# Mutating a nanobody against the RNA-binding protein YhbY

The target was the ribosome assembly RNA-binding protein YhbY from an Acidobacteriota bacterium.

Target sequence: MAVLTTKQRQFLKGLAHPLAPIVRVGKGGATASVIAETKKSLAAHELIKVRIDADDSSVRREIAEKLASEADAHLAATIGKIAILYREREEKPAIKLPSS

Starting nanobody, numbered sequentially along the chain: QVQLVESGGGLVQAGGSLRLSCAASGRLSNIKFMGWFRQAPGKEREFVAVVNFRDGTTDYAHSVKGRFTISRDNAKNTVYLQMNSLKPEDTAVYYCAVDQTDEDGRTQYYWGQGTQVTVSS

Modelled complex:
Amino acid sequence: MAVLTTKQRQFLKGLAHPLAPIVRVGKGGATASVIAETKKSLAAHELIKVRIDADDSSVRREIAEKLASEADAHLAATIGKIAILYREREEKPAIKLPSS
Amino acid sequence: QVQLVESGGGLVQAGGSLRLSCAASGRLSNIKFMGWFRQAPGKEREFVAVVNFRDGTTDYAHSVKGRFTISRDNAKNTVYLQMNSLKPEDTAVYYCAVDQTDEDGRTQYYWGQGTQVTVSS
């Protein structure tokens, strides 16, 4: 899986701006059920926001990175308690990333 | 297939106003959002404003808040952007975008061709 460029991350952040989080990570962290929900949401939408309720920013980053890795997705950004995840669909891709 | 037609762009002096409109037509499903992005020469396309077509709530990029107002006409599948107090840094091609869901619940994005806004000092 290719690494996102800075240009691509900024494009995804802009596109994600109006989205509401549709996945929430509670006290249990990136559990199997959260990972499964994340995969399903990425398959439908390619680009999603995940809310991570941990108070410590480094813990939130660690959870976001684990969740992205387990869901085979890019972590495009973390902003406060929100992680922005992206995975291009194989069928009917919705998002065309800018060239590097 | 969805078609987006932007209009209202042009040349204006700093401090002036323009009103953009964008009409969506074709194979429309469940429109979630319509909004505006812009791209200045040599820069990345950036978010400007959005309206939620289901509940009417709006949001704006920090750089335009208080100067730009987005509105909608659900009957016409049309979105408008009132741009007041324009600055030279607002110069860009403005793109209309539609975020909709198909019958299977999958996200689809469509973009217009863009309309040029040029703000002279």

Every structure and outcome here was a computed prediction, not a laboratory measurement.

## CDR3 beside target R89 and L19

What R106Y did to predicted binding was weaken it greatly. In CDR3, the binder's third antigen-binding loop, R106 had formed a salt bridge with target E91. With tyrosine, the nanobody could not be placed reliably, so there were no new contacts to interpret. The starting design remained the parent, the best so far and the basis for the next mutation.

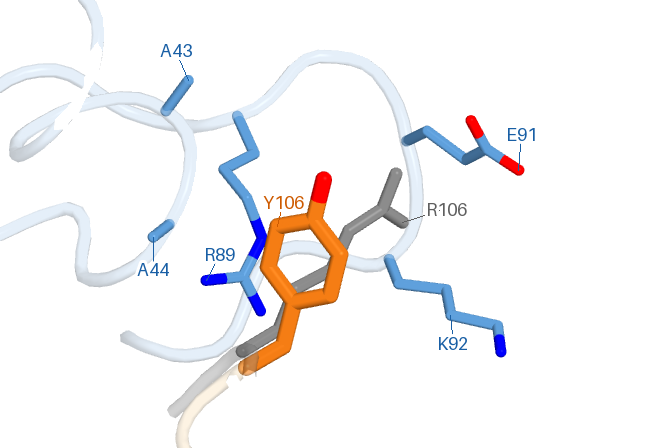
R106Y is overlaid on the parent's pose near target R89, E91 and K92, with the old side chain gray, the new one orange and target residues blue. Only one of the repeated predictions is pictured each time, with dashes for its possible hydrogen bonds; some don't hold up in repeat predictions, and the text doesn't count them.

Honestly, the D99I mutant looked like a wash in the prediction and was not kept. This CDR3 position traded a glancing contact with target L19 for an equally faint one with target P18.

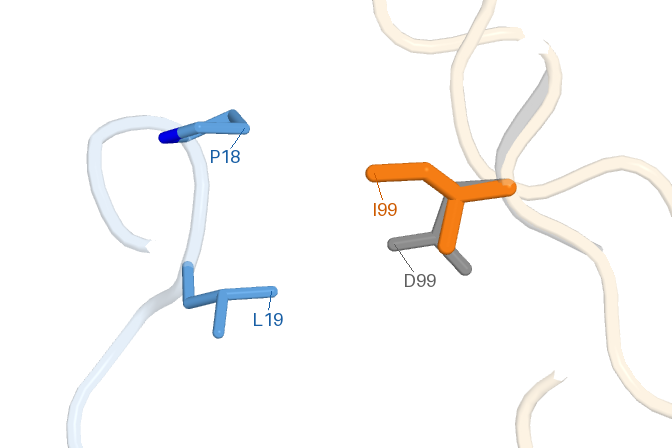
D99I is shown with target P18 and L19.

Put simply, D99L was predicted to make the binder stick more tightly, and it became the parent. Leucine only grazed target L19, as aspartate had. A nonpolar side chain may suit that neighbor better than a charge, though isoleucine's lack of benefit suggested that shape also mattered.

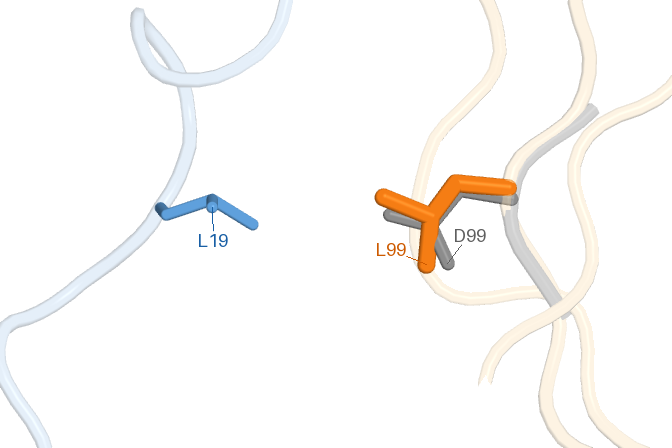
D99L is shown with target L19.

In the modelled complex, D102E with R106K enhanced affinity, and both CDR3 mutations were carried forward. Position 102 made no lasting contact before or after, while K106 lay against target R89 in place of arginine's salt bridge to target E91.

Elsewhere, binder E44 and D104 gained salt bridges to target K7 and K92, respectively, and binder R45 settled against target F11. Binder D59 lost its packing against target H17. These wider shifts may explain the gain, which could not be assigned to either mutation alone.

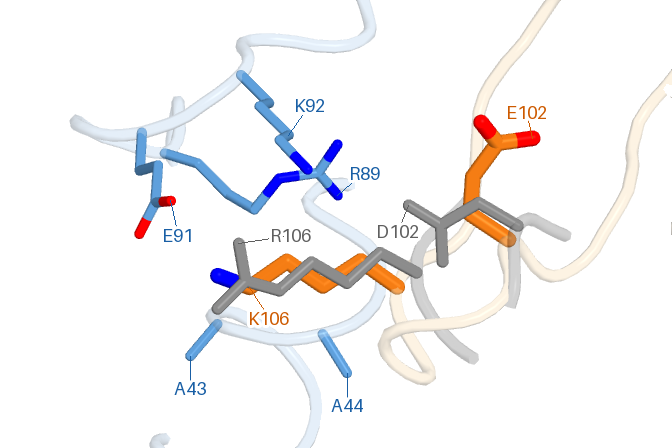
R106K and D102E are shown with target A44, R89, E91 and K92.

What K106Y with Y109F did to predicted binding was weaken it, so the parent stayed. Y106 rested against target R89 and added target K92. Also in CDR3, F109 kept tyrosine's contacts with target L15 and I95 but lost A94. Either that loss or the replacement of lysine could have been responsible.

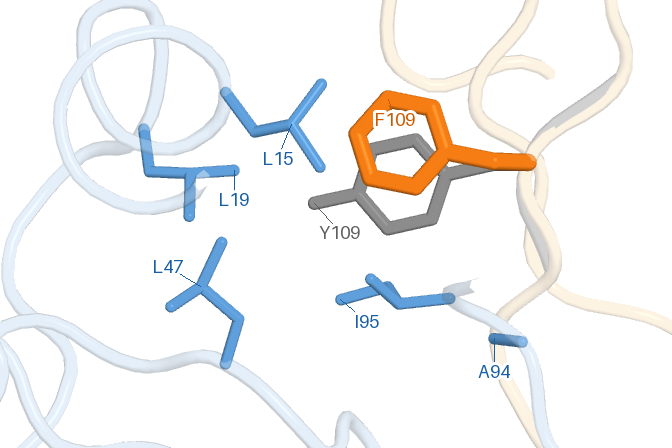
Y109F is shown with target L15, A94 and I95.

## CDR2 at target P18, and CDR3 at target H45 and K92

The N52Y mutant looked like an improvement in the prediction and became the parent. In CDR2, asparagine had made no stable contact, whereas tyrosine packed against target P18 and hydrogen-bonded to its backbone. Aromatic rings pair well with proline, and the longer side chain probably bridged a gap that asparagine could not.

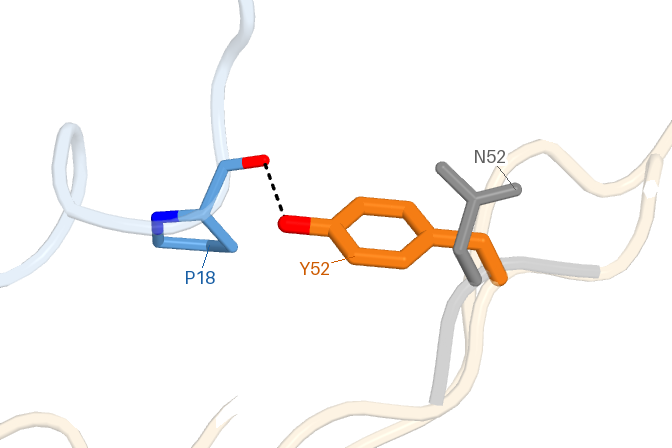
N52Y is shown with target P18.

Y52K with Q108E was predicted to make the binder stick less tightly, and the pair was dropped. Lysine only brushed target P18, giving up tyrosine's packing and hydrogen bond. In CDR3, position 108 exchanged packing against target A94 for a salt bridge with target R89, while binder K106 came close to that same positive residue. Lost packing and charge repulsion were both plausible costs.

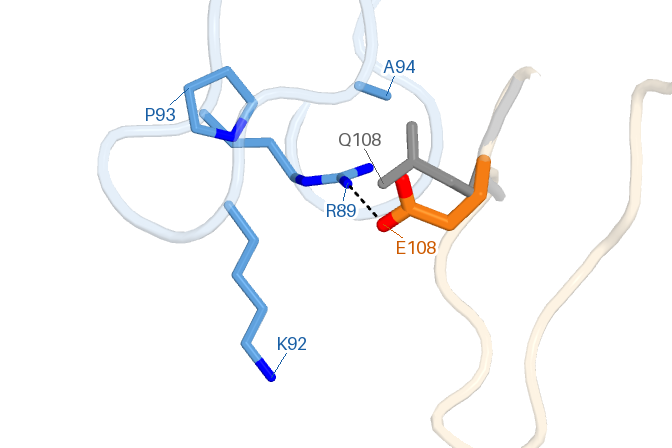
Q108E, from the double mutant, is shown with target R89, K92 and A94.

For the modelled complex, T107D was an affinity-neutral change, and threonine stayed. Both residues made a backbone-to-backbone hydrogen bond with target A44, a backbone hydrogen bond to target R89, and packing and a hydrogen bond with target H45. Relying partly on its backbone may have let this CDR3 position accept another small polar side chain.

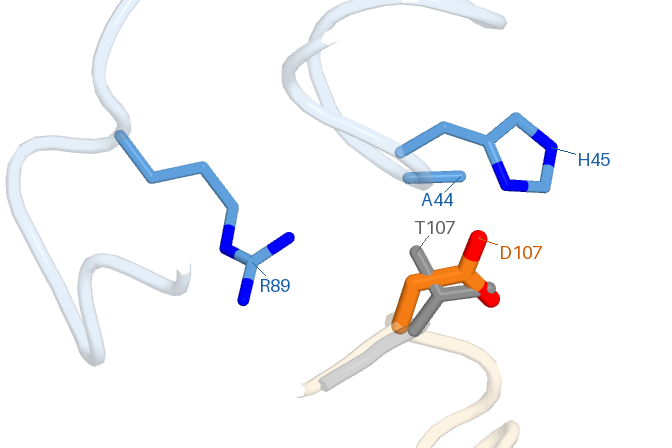
T107D is shown with target A44, H45 and R89.

What D104I with Q108D did to predicted binding was weaken it sharply, and neither was kept. Isoleucine lost the salt bridge from CDR3 to target K92 and found no lasting contact in return. D108 paired with target R89 instead of resting against target A94. The new salt bridge apparently did not make up for what was removed.

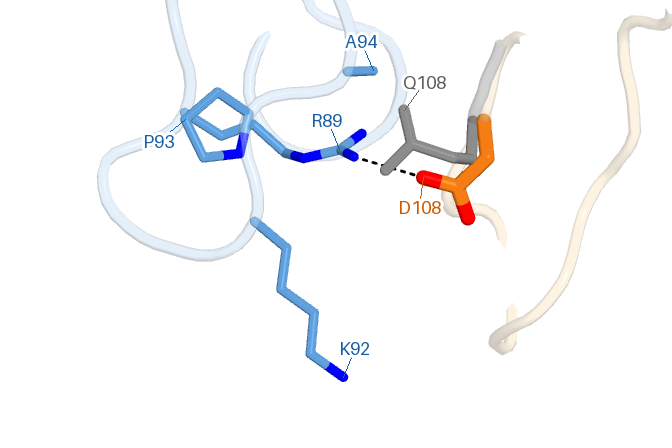
Q108D is shown with target R89, K92 and A94.

## Around target H17, L19 and A94

Honestly, the D59L and L99P double mutant looked like a large step backward in the prediction and was discarded. In CDR2, L59 turned a faint contact with target H17 into packing, while P99 lost touch with target L19. Binder F33 and F47 gained packing against target L19 and G14, respectively, and binder Q108 hydrogen-bonded to the backbone of target K92. These added contacts did not explain the decline, although proline might have strained the CDR3 backbone.

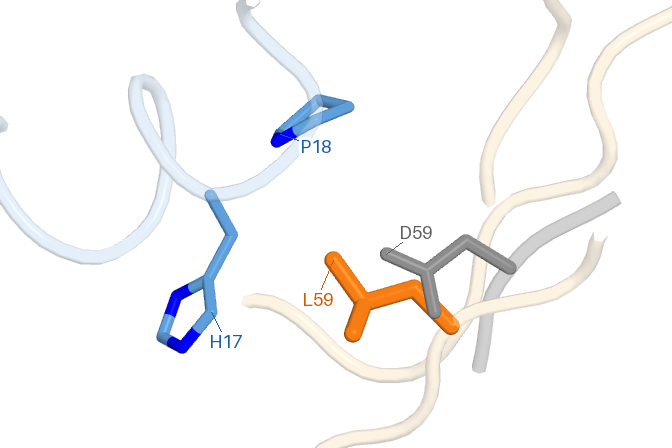
D59L is shown with target H17 and P18.

Put simply, Q108E alone was predicted to loosen binding, so glutamine stayed. Packing against target A94 again gave way to a salt bridge with target R89, and binder R45 lost its packing against target F11. All three designs with an acid at 108 formed this bridge and fared worse, suggesting that it did not repay the lost packing and the cost of stripping water from the charges.

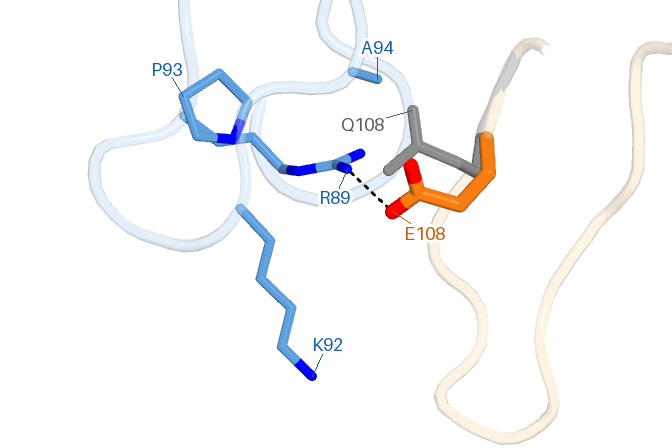
Q108E is shown with target R89, P93 and A94.

In the modelled complex, L99W reduced affinity and was set aside. Tryptophan pressed against target L19, which leucine had only skimmed, so more contact did not mean a better design. The bulky ring may have been awkward to fit at the base of CDR3.

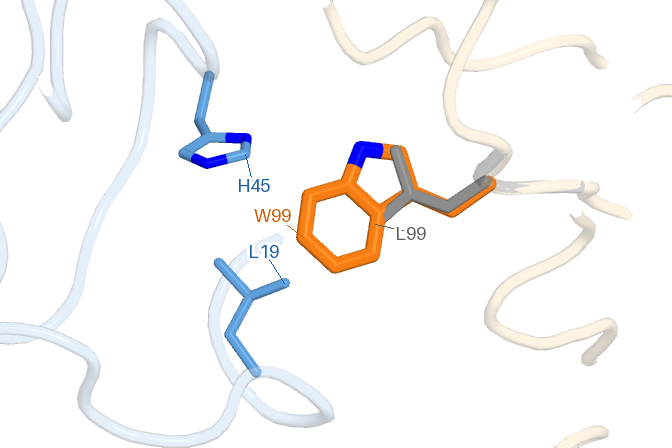
L99W is shown with target L19 and H45.

## The middle of CDR3

What D104P did to predicted binding was weaken it severely, and aspartate was retained. Like isoleucine, proline lost the salt bridge with target K92 and made no stable contact. The shared loss pointed to a valuable charge pair, though proline could also have distorted the loop.

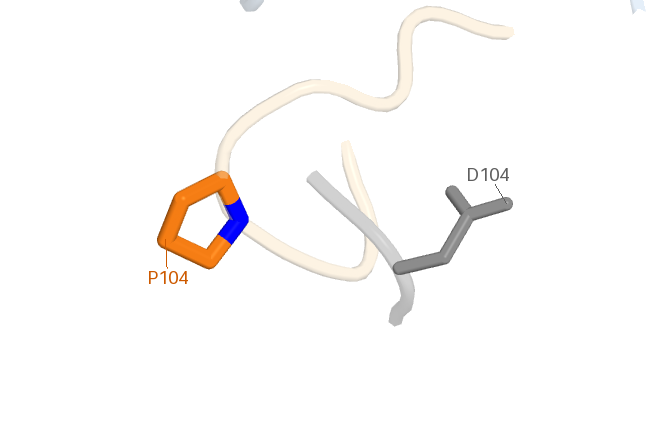
D104P is shown with the parent overlaid on the new pose and no target residue near enough to draw.

The G105Y mutant looked like a wash in the prediction and was not adopted. Glycine had grazed target A44, and tyrosine merely grazed both A44 and H45. Binder K106 gained a salt bridge with target E91, without evident benefit.

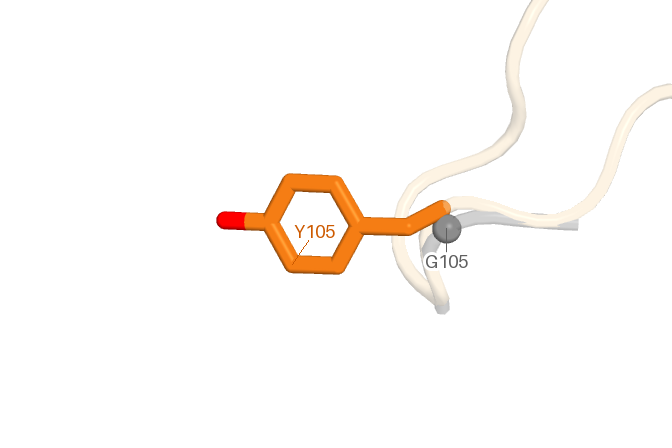
G105Y is shown with no target residue near enough to draw.

G105K was predicted to leave the binder sticking much as before, so glycine stayed. Lysine made the same marginal contact with target A44. Tolerance of two such different side chains suggested that position 105 lay at the edge of the interface.

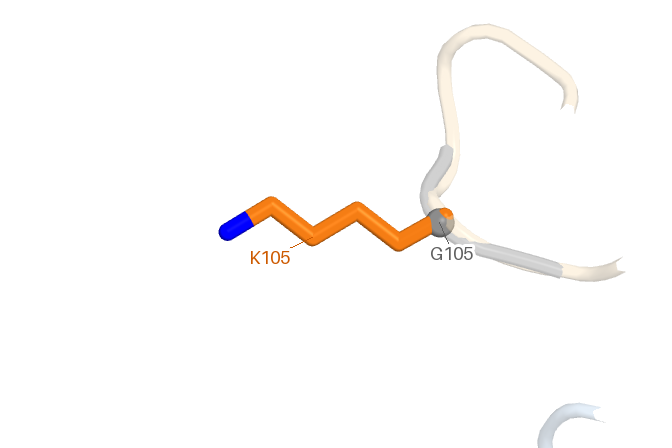
G105K is shown with no target residue in drawing range.

## The nonpolar surface around target P18 and L15

For the modelled complex, V50L was a strongly affinity-reducing change and was rejected. This CDR2 position still sat against target P18, but binder F47 and Y52 both lost their packing against that proline. The longer leucine probably crowded a site that valine had shared with the two rings.

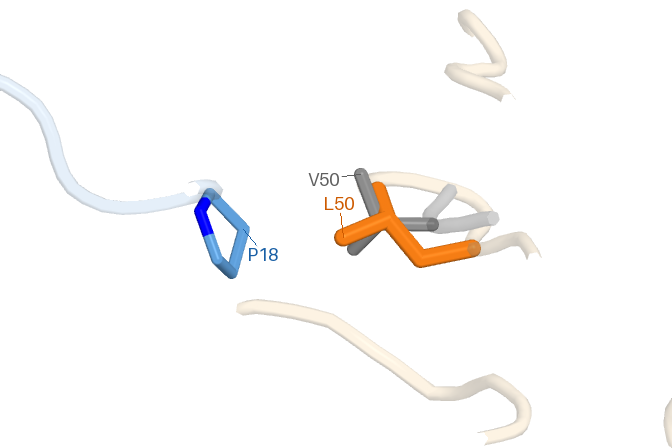
V50L is shown with target P18.

What Y109W did to predicted binding was strengthen it, and this design became the parent. Tryptophan packed against target L15 and I95 but gave up tyrosine's contact with target A94. Its broader ring may have covered the two nonpolar side chains more fully. Phenylalanine had shown the same partners in a double mutant that fared worse, so the contacts alone did not explain the gain.

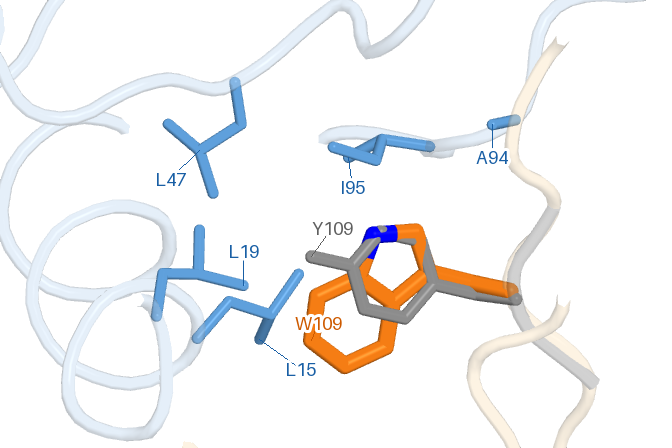
Y109W is shown with target L15, L19, A94 and I95.

Honestly, the L99G mutant looked like a major step backward in the prediction, and leucine stayed. Glycine lost the light contact with target L19, and binder W109 shifted its packing from target I95 to L19. Binder K106 also approached the like charge of target R89. Leucine may therefore have helped hold the surrounding loop in place.

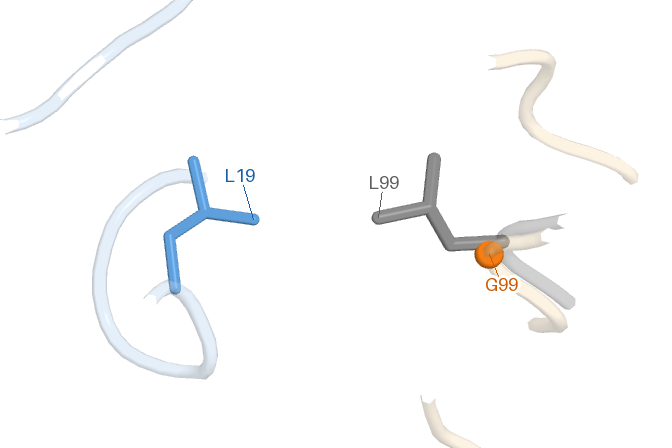
L99G is shown with target L19.

## The whole interface

The best design carried N52Y, D99L, D102E, R106K and Y109W. It was predicted to bind far better than the starting nanobody, and its interface was modelled with confidence.

Final sequence: QVQLVESGGGLVQAGGSLRLSCAASGRLSNIKFMGWFRQAPGKEREFVAVVYFRDGTTDYAHSVKGRFTISRDNAKNTVYLQMNSLKPEDTAVYYCAVLQTEEDGKTQWYWGQGTQVTVSS

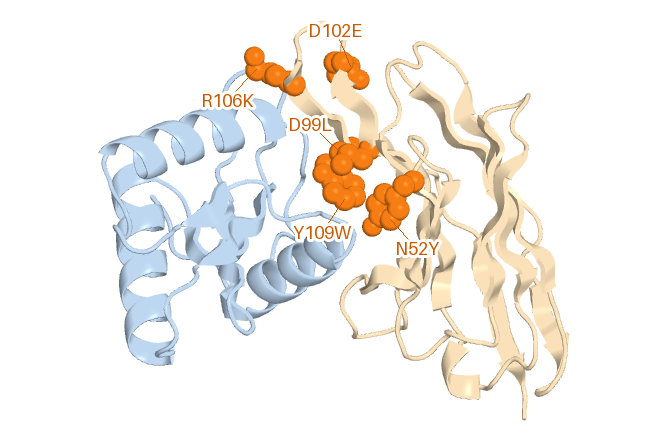
The final complex is shown with the target pale blue, the binder pale orange and the side chains changed from the start as orange spheres.

The predictions favored a binder that surrounded target P18 with aromatic rings, from F33, F37, F47 and Y52, beside a compact valine at 50. They also favored large aromatics over target L15, supplied by binder F37, W109 and W111, with W109 reaching target I95. Framework residues E44 and R45 met target K7 and F11, although no framework position was varied.

In CDR3, the favored residues were leucine at 99, aspartate at 104 to pair with target K92, a small polar residue at 107 beside target A44 and H45, and neutral glutamine at 108 against target A94. Lysine at 106 was favored together with E102, while position 105 tolerated both replacements tried.

The predictions argued against leucine at 50, glycine or tryptophan at 99, removing the acid at 104, tyrosine at 106 and an acid at 108. Lysine at 52 and proline at 99 also appeared unfavorable, though each was tried only in a pair. A new salt bridge or extra packing was no guarantee of tighter predicted binding, especially when it displaced existing contacts.